The surface this binder covers is a compact patch near the C-terminus of a YunC family protein from Desulfonatronospira sp. Two short helical stretches and the loop between them offer a mix of greasy side chains, polar groups and exposed backbone. The binder is a 112-residue nanobody, numbered sequentially rather than by an antibody scheme.

The target: MEECGQVIIDGKTYRYVDFPTPRTKLLVIRGGKGILGCGYFNMSVAEKIDEALAIVRGVQSVEDMLEAEVRKVSPAARELGVTPGMTGRQAMQLMA

The starting nanobody: EVQLVESGGGLVQAGGSLRLSCVASGIGANVDRTAWYRQPPGNERDWVATIVGDIIIYADSVKGRFTVSRDNAKNTLYLQMNSLEPEDTATYYCWDFRRKIWGQGTLVTVSS

The two are predicted to dock like this:
């Protein structure tokens, strides 16, 4: 079972984690400047450590994350231009 | 210090077009990391579009109708608005999300 992998977004390669839990999945895509995370990610923690975090919800795969709407954005991610309402793909471009 | 000044707002009939400008002035001014927002009467500011370097991203509600462009020599960001509808009525602001500076806004009224 491969729980880590790579995805190409607009010609750039990014690492991701797709870790199954008993009830769902833990999903995250790592950019050079920040991360795109699923609903398990804690925005308060990201704020405390000044992490650029964008959260999408209702996702079961990396592809779902790229197509999903960003719901929450940490202050550090907002400084990169990431905004709620973007797709995960668009957020990853700003966090590259 | 850097300042942002919007202009080009006005009254336009539905289906019409309007071009807004956002000029950055002051030492070190640029529009490299800028977004357009709009505030409908009695509502919060809504994101419209973002430009970061060569990356341009639009809100779904304006995609295909609005176009952002930039003239770096003039430190000016443009918003070309086509196929305007009454729902586009708002005060339009530019926002430097790095410096956390708003412009004063320019009012766009779209009549039916």

All structures and binding effects here are a prediction model's best guesses, and none has been measured.

At the outset, the binder's framework Trp47 rests on the target's Thr83 and Met86. In CDR2, Val52, Ile55 and Ile57 gather around target Leu94, with Ile57 also reaching Met86 and Gln90. In CDR3, Phe97 lies against target Glu79, Leu80 and Gly81, while Lys100 forms a salt bridge with Glu79. Each step alters the template, meaning the best design so far, and is compared with it.

The first step pairs Thr50→Ile with Ile57→His in CDR2, and the bottom line is much poorer predicted binding. In the template, Thr50 only grazes the target's Gly81, Thr83 and Met86, while Ile57 sits firmly against it. The variant cannot be placed reliably. Polar histidine may suit Ile57's greasy surroundings poorly, but either change could be responsible.

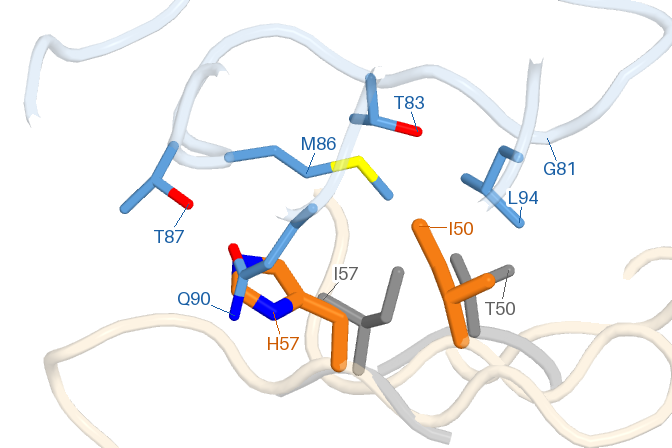
Ile57→His and Thr50→Ile overlaid on the template's pose, with old side chains gray, new ones orange and target residues, including Met86, Gln90 and Leu94, blue. Each close-up shows one of several predicted models, with close polar atoms joined by dashes; the description keeps to bonds found in a majority of the models.

With Val31→Leu in CDR1 and Val52→Leu in CDR2, the variant is predicted to be a far worse binder than the template. No dependable pose emerges. Val31 has no lasting contact with the target, whereas Val52 touches Leu94, making position 52 the likelier suspect.

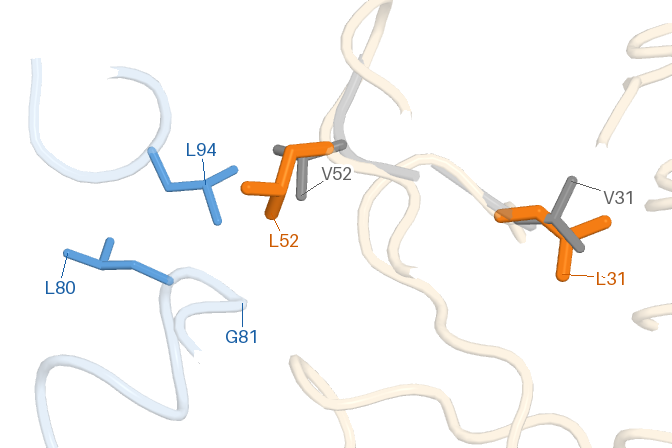
Val52→Leu and Val31→Leu overlaid on the template's pose, with target Leu80, Gly81 and Leu94.

Predicted binding after Ile55→Lys is on par with the template's. The isoleucine's contact with target Leu94 gives way to a hydrogen bond to the backbone of Gln93, and the binder's framework Tyr37 gains one to Thr83. The polar gains may offset the lost hydrophobic contact. The template keeps Ile55.

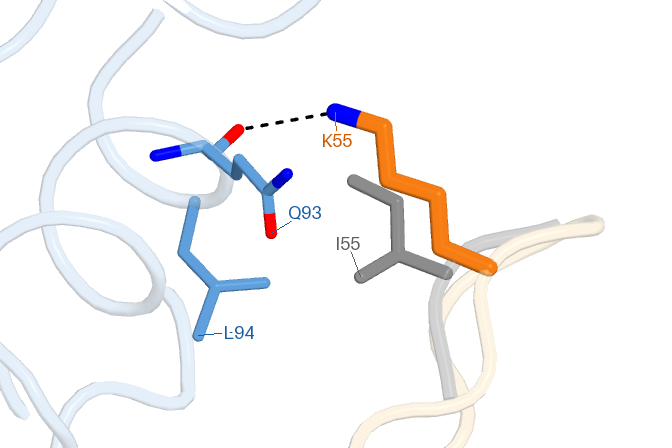
Ile55→Lys beside target Gln93 and Leu94.

Next come Val52→Ile, Ile57→Val and, in CDR3, Arg98→Trp, which together severely impair modelled binding. The complex becomes too uncertain to read. The CDR2 changes reshape side chains that meet target Leu94, and bulky tryptophan replaces an arginine that brushes Glu79. Their effects cannot be separated.

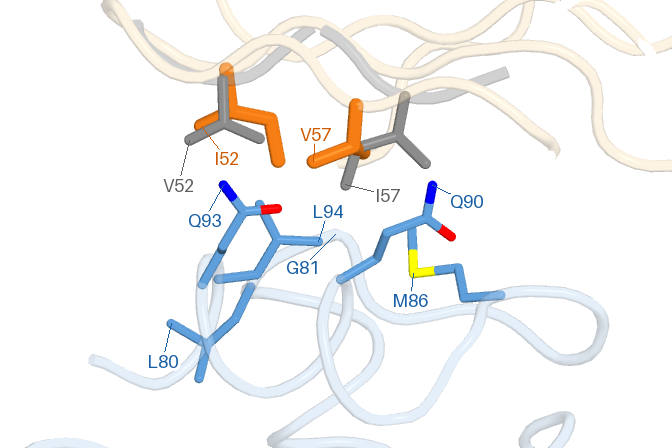
Ile57→Val and Val52→Ile near target Met86, Gln90 and Leu94.

Swapped into the template, Val52→Pro sharply weakens predicted binding. Valine leans on target Leu94, but with proline there is no trustworthy pose. Proline restricts the backbone and removes its amide hydrogen, so it may distort CDR2.

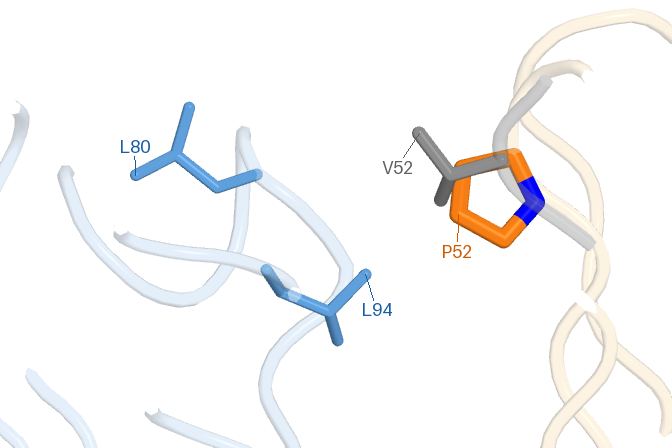
Val52→Pro beside target Leu80 and Leu94.

For Arg33→Lys, Ile55→Leu and Tyr58→Val, the predicted effect is an increase in binding. Leu55 keeps the contact with target Leu94 and adds Gln93. Val58 forms a backbone hydrogen bond to Gln90, where tyrosine had no steady contact, while CDR1 position 33 still makes no lasting contact. In the framework, Tyr37 gains a hydrogen bond to Thr83 and Trp47 reaches Gln90. The binder seems to settle more fully against the helix, though no single change can claim the credit. All three enter the template.

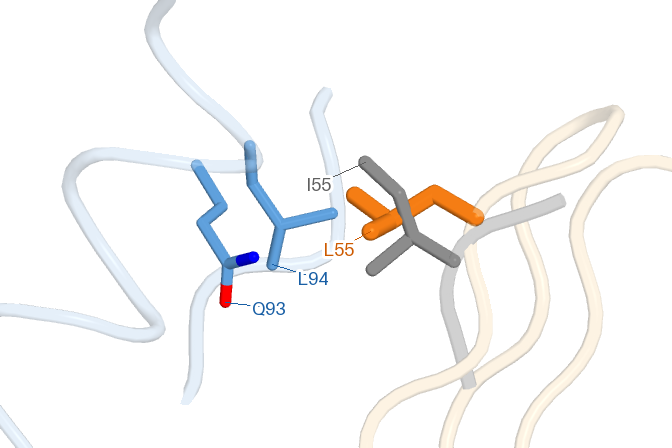
Ile55→Leu beside target Gln93 and Leu94.

The bottom line on Val52→Asn is improved predicted binding. Asparagine still touches target Leu94 and adds a hydrogen bond to the backbone of Leu80, although the binder's Trp47 loses contact with Gly85. A compact amide plausibly suits a spot where a greasy side chain lies beside exposed backbone. Asn52 is carried forward.

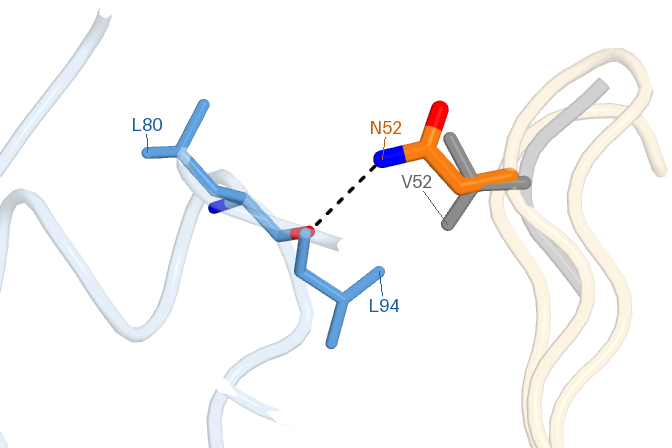
Val52→Asn with target Leu80 and Leu94.

The variant with Thr50→Arg, Asn52→Leu and Leu55→Tyr is expected to bind far worse than the template. It has no reliable placement. Leucine cannot make Asn52's side-chain hydrogen bond, and the larger arginine and tyrosine may crowd the area around target Leu94.

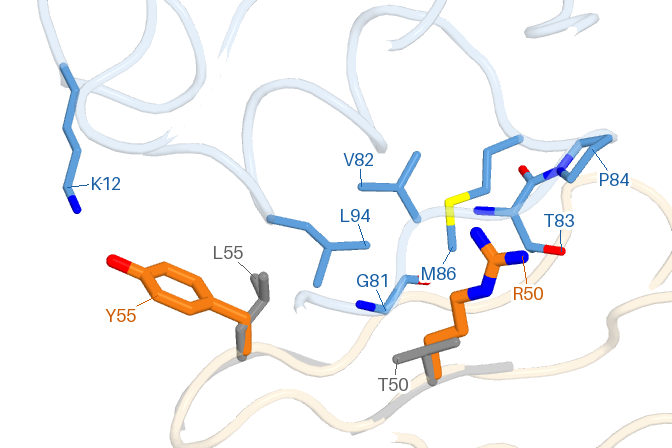
Thr50→Arg and Leu55→Tyr overlaid on the template's pose, near target Gly81, Met86 and Leu94.

After Asn52→Met, Ile57→Lys and Phe97→Lys, computed binding falls far below the template's. The model cannot settle on a pose. Besides removing the amide at 52, this step puts charges where hydrophobic side chains met target Leu94 and Leu80, and any of these changes could be costly.

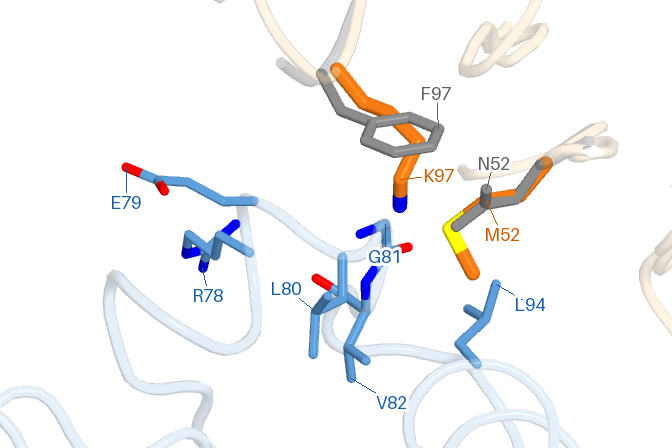
Phe97→Lys and Asn52→Met overlaid on the template's pose, near target Glu79, Leu80, Gly81 and Leu94.

Arg98→Lys is worth a look because it hardly moves predicted binding. Arginine has no steady contact in this template, whereas lysine forms a salt bridge with target Glu79. That glutamate already pairs with the binder's Lys100, so another partner may add little. Arg98 stays.

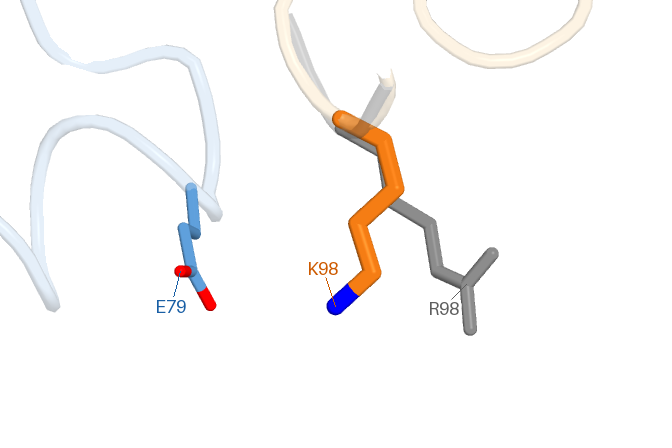
Arg98→Lys beside target Glu79.

Placed in the template alone, Val31→Leu leaves modelled binding about the same. Neither side chain engages the target steadily, and Val31 stays. This points further toward Val52→Leu as the trouble in the earlier pair, although the template has since changed.

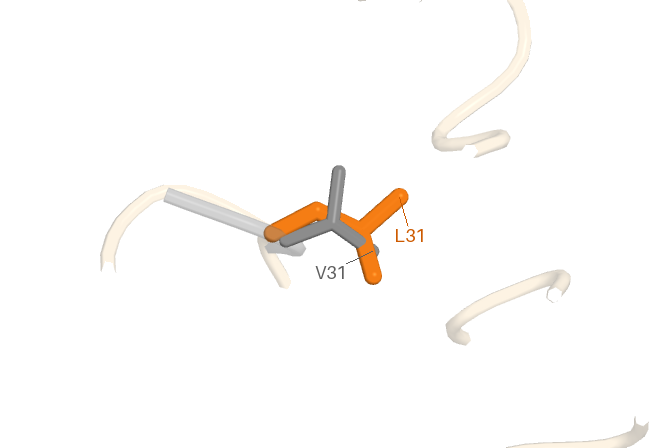
Val31→Leu, with no target residue close enough to be drawn.

For Thr50→Val, Asn52→Val and Leu55→Arg, the prediction is a large decrease in binding. Val50 fits more closely against target Gly81, Met86 and Leu94, but Val52 loses the hydrogen bond to Leu80 and only skims Leu94. Arg55 gives up Leu94, hydrogen-bonds to the Gln93 backbone and sits near the binder's own Lys33, a likely repulsion. The binder's Ile57 trades Met86 for Gln93, and Phe97 slips off Glu79 and Leu80. The losses apparently outweigh the closer fit at 50.

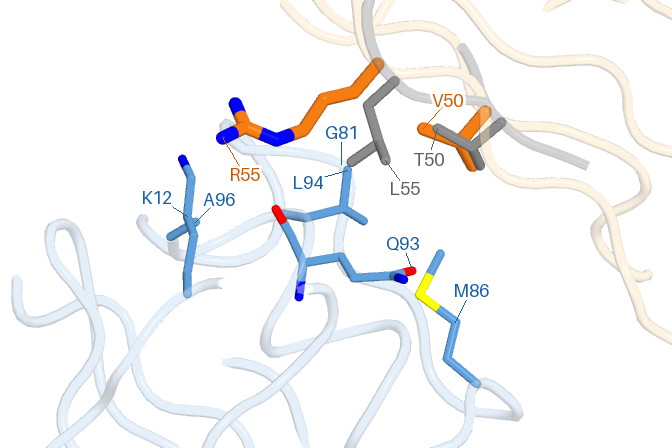
Leu55→Arg and Thr50→Val among target Gly81, Met86, Gln93 and Leu94.

The bottom line on Ile57→Leu with Ala59→Lys, both in CDR2, is better predicted binding. Leu57 holds on to target Gln90 and Leu94 but lets go of Met86. Lys59 grazes Gly85 where alanine grazed Gln90, and the binder's Trp47 regains Gly85. These small shifts do not clearly explain the gain or show which change supplies it. Both join the template.

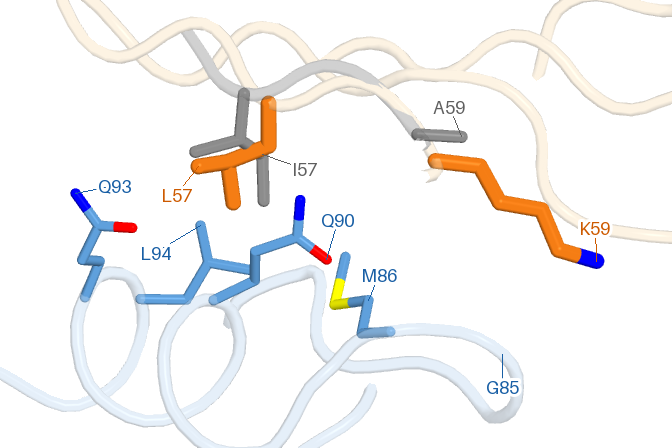
Ile57→Leu and Ala59→Lys near target Gly85, Met86, Gln90 and Leu94.

Carrying Leu55→Trp, Lys59→His and Phe97→Asn, the next variant is modelled as a far worse binder. Its position on the target is uncertain. Tryptophan may be too large for Leu55's place by target Gln93 and Leu94, and asparagine lacks the ring that covers Leu80 and Gly81. Lys59 has only a glancing contact to lose.

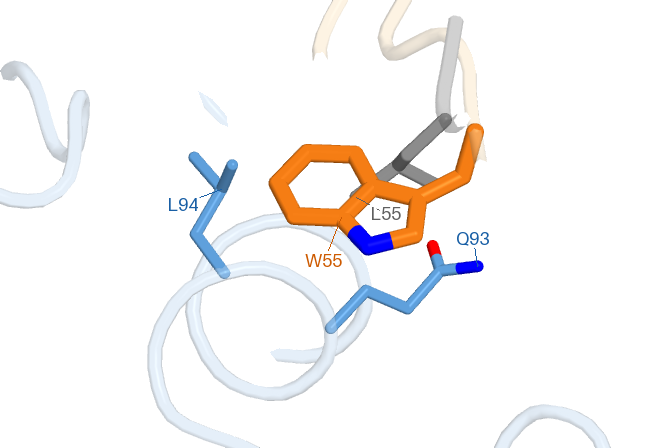
Leu55→Trp overlaid on the template's pose, beside target Gln93 and Leu94.

Predicted binding after Leu57→Val and Phe97→Tyr is far worse than the template's. The shorter Val57 keeps target Gln90 but no longer reaches Leu94. Tyr97 stays against Gly81 and hydrogen-bonds to its backbone, yet loses Leu80, and the binder's Trp47 loses Gln90. The new bond seems poor compensation for a looser hold on the target's leucines.

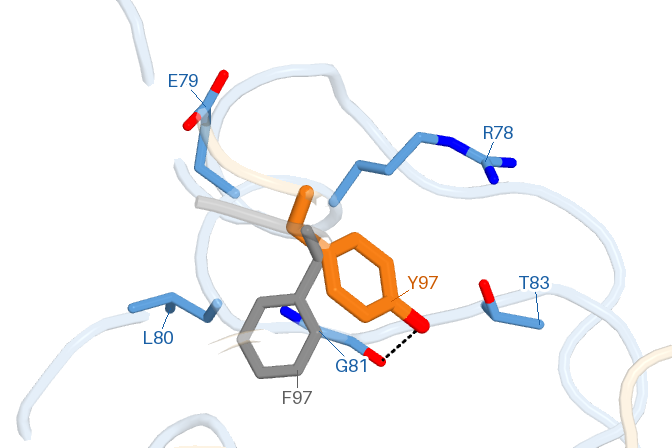
Phe97→Tyr with target Glu79, Leu80 and Gly81.

Leu55→Lys is worth a look because it greatly impairs predicted binding. Leucine lies against target Gln93 and Leu94, while the lysine variant yields no convincing pose. Lysine was tolerated here in the starting design, so its cost appears to depend on the surrounding binder residues, in a way the contacts do not explain.

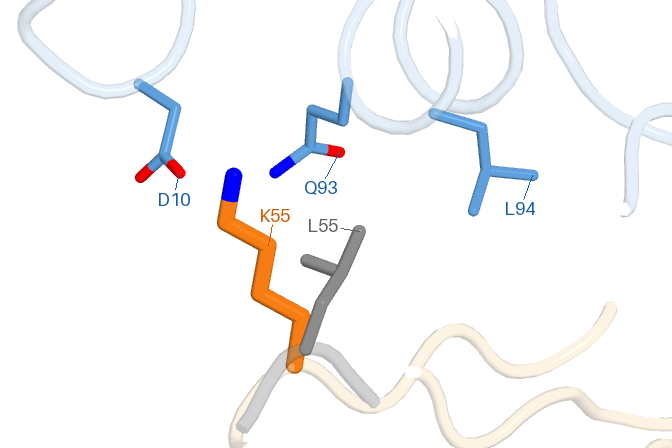
Leu55→Lys overlaid on the template's pose, near target Asp10, Gln93 and Leu94.

Swapped into the template, Phe97→Ala cuts predicted binding steeply. Phenylalanine covers target Leu80 and Gly81, whereas alanine makes no steady contact. Glycine leaves the backbone open to a flat ring, and a methyl group is probably too small to fill that space.

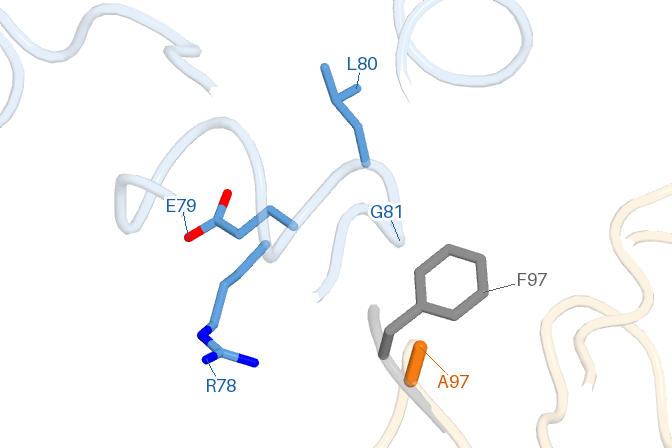
Phe97→Ala with target Glu79, Leu80 and Gly81.

The best design overall carries Arg33→Lys, Val52→Asn, Ile55→Leu, Ile57→Leu, Tyr58→Val and Ala59→Lys. It is predicted to bind far better than the start, with a confidently modelled interface.

Its sequence: EVQLVESGGGLVQAGGSLRLSCVASGIGANVDKTAWYRQPPGNERDWVATINGDLILVKDSVKGRFTVSRDNAKNTLYLQMNSLEPEDTATYYCWDFRRKIWGQGTLVTVSS

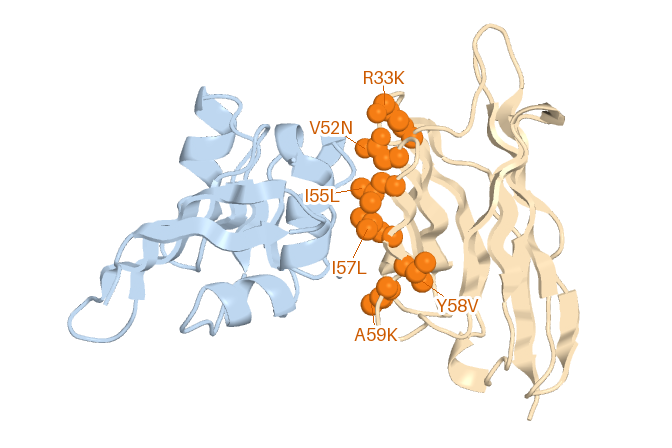
The whole final complex, with the target pale blue, the binder pale orange and side chains that differ from the start as orange spheres.

For this target, the predictions favor surrounding its Leu94 with modest CDR2 side chains: leucines at binder positions 55 and 57, which also meet Gln93 and Gln90 respectively, and asparagine at 52. Asn52 helps as a lone change, though its hydrogen bond to Leu80 is not evident in the final model. They also favor phenylalanine at binder position 97 over target Leu80 and Gly81. The supporting contacts come from the binder's Tyr37 hydrogen-bonding to Thr83, Trp47 spanning Thr83, Gly85, Met86 and Gln90, the Val58 backbone bonding to Gln90, and Lys100 pairing with Glu79.

The clearest things to avoid are proline at 52, alanine at 97 and, in the improved binder, lysine at 55. Larger hydrophobic residues at 52, aromatics at 55, and shorter or polar residues at 57 also fare badly, but only in combinations, so that evidence is weaker. An added hydrogen bond or salt bridge does not by itself promise better predicted binding, especially if it costs contact with the target's Leu80 or Leu94.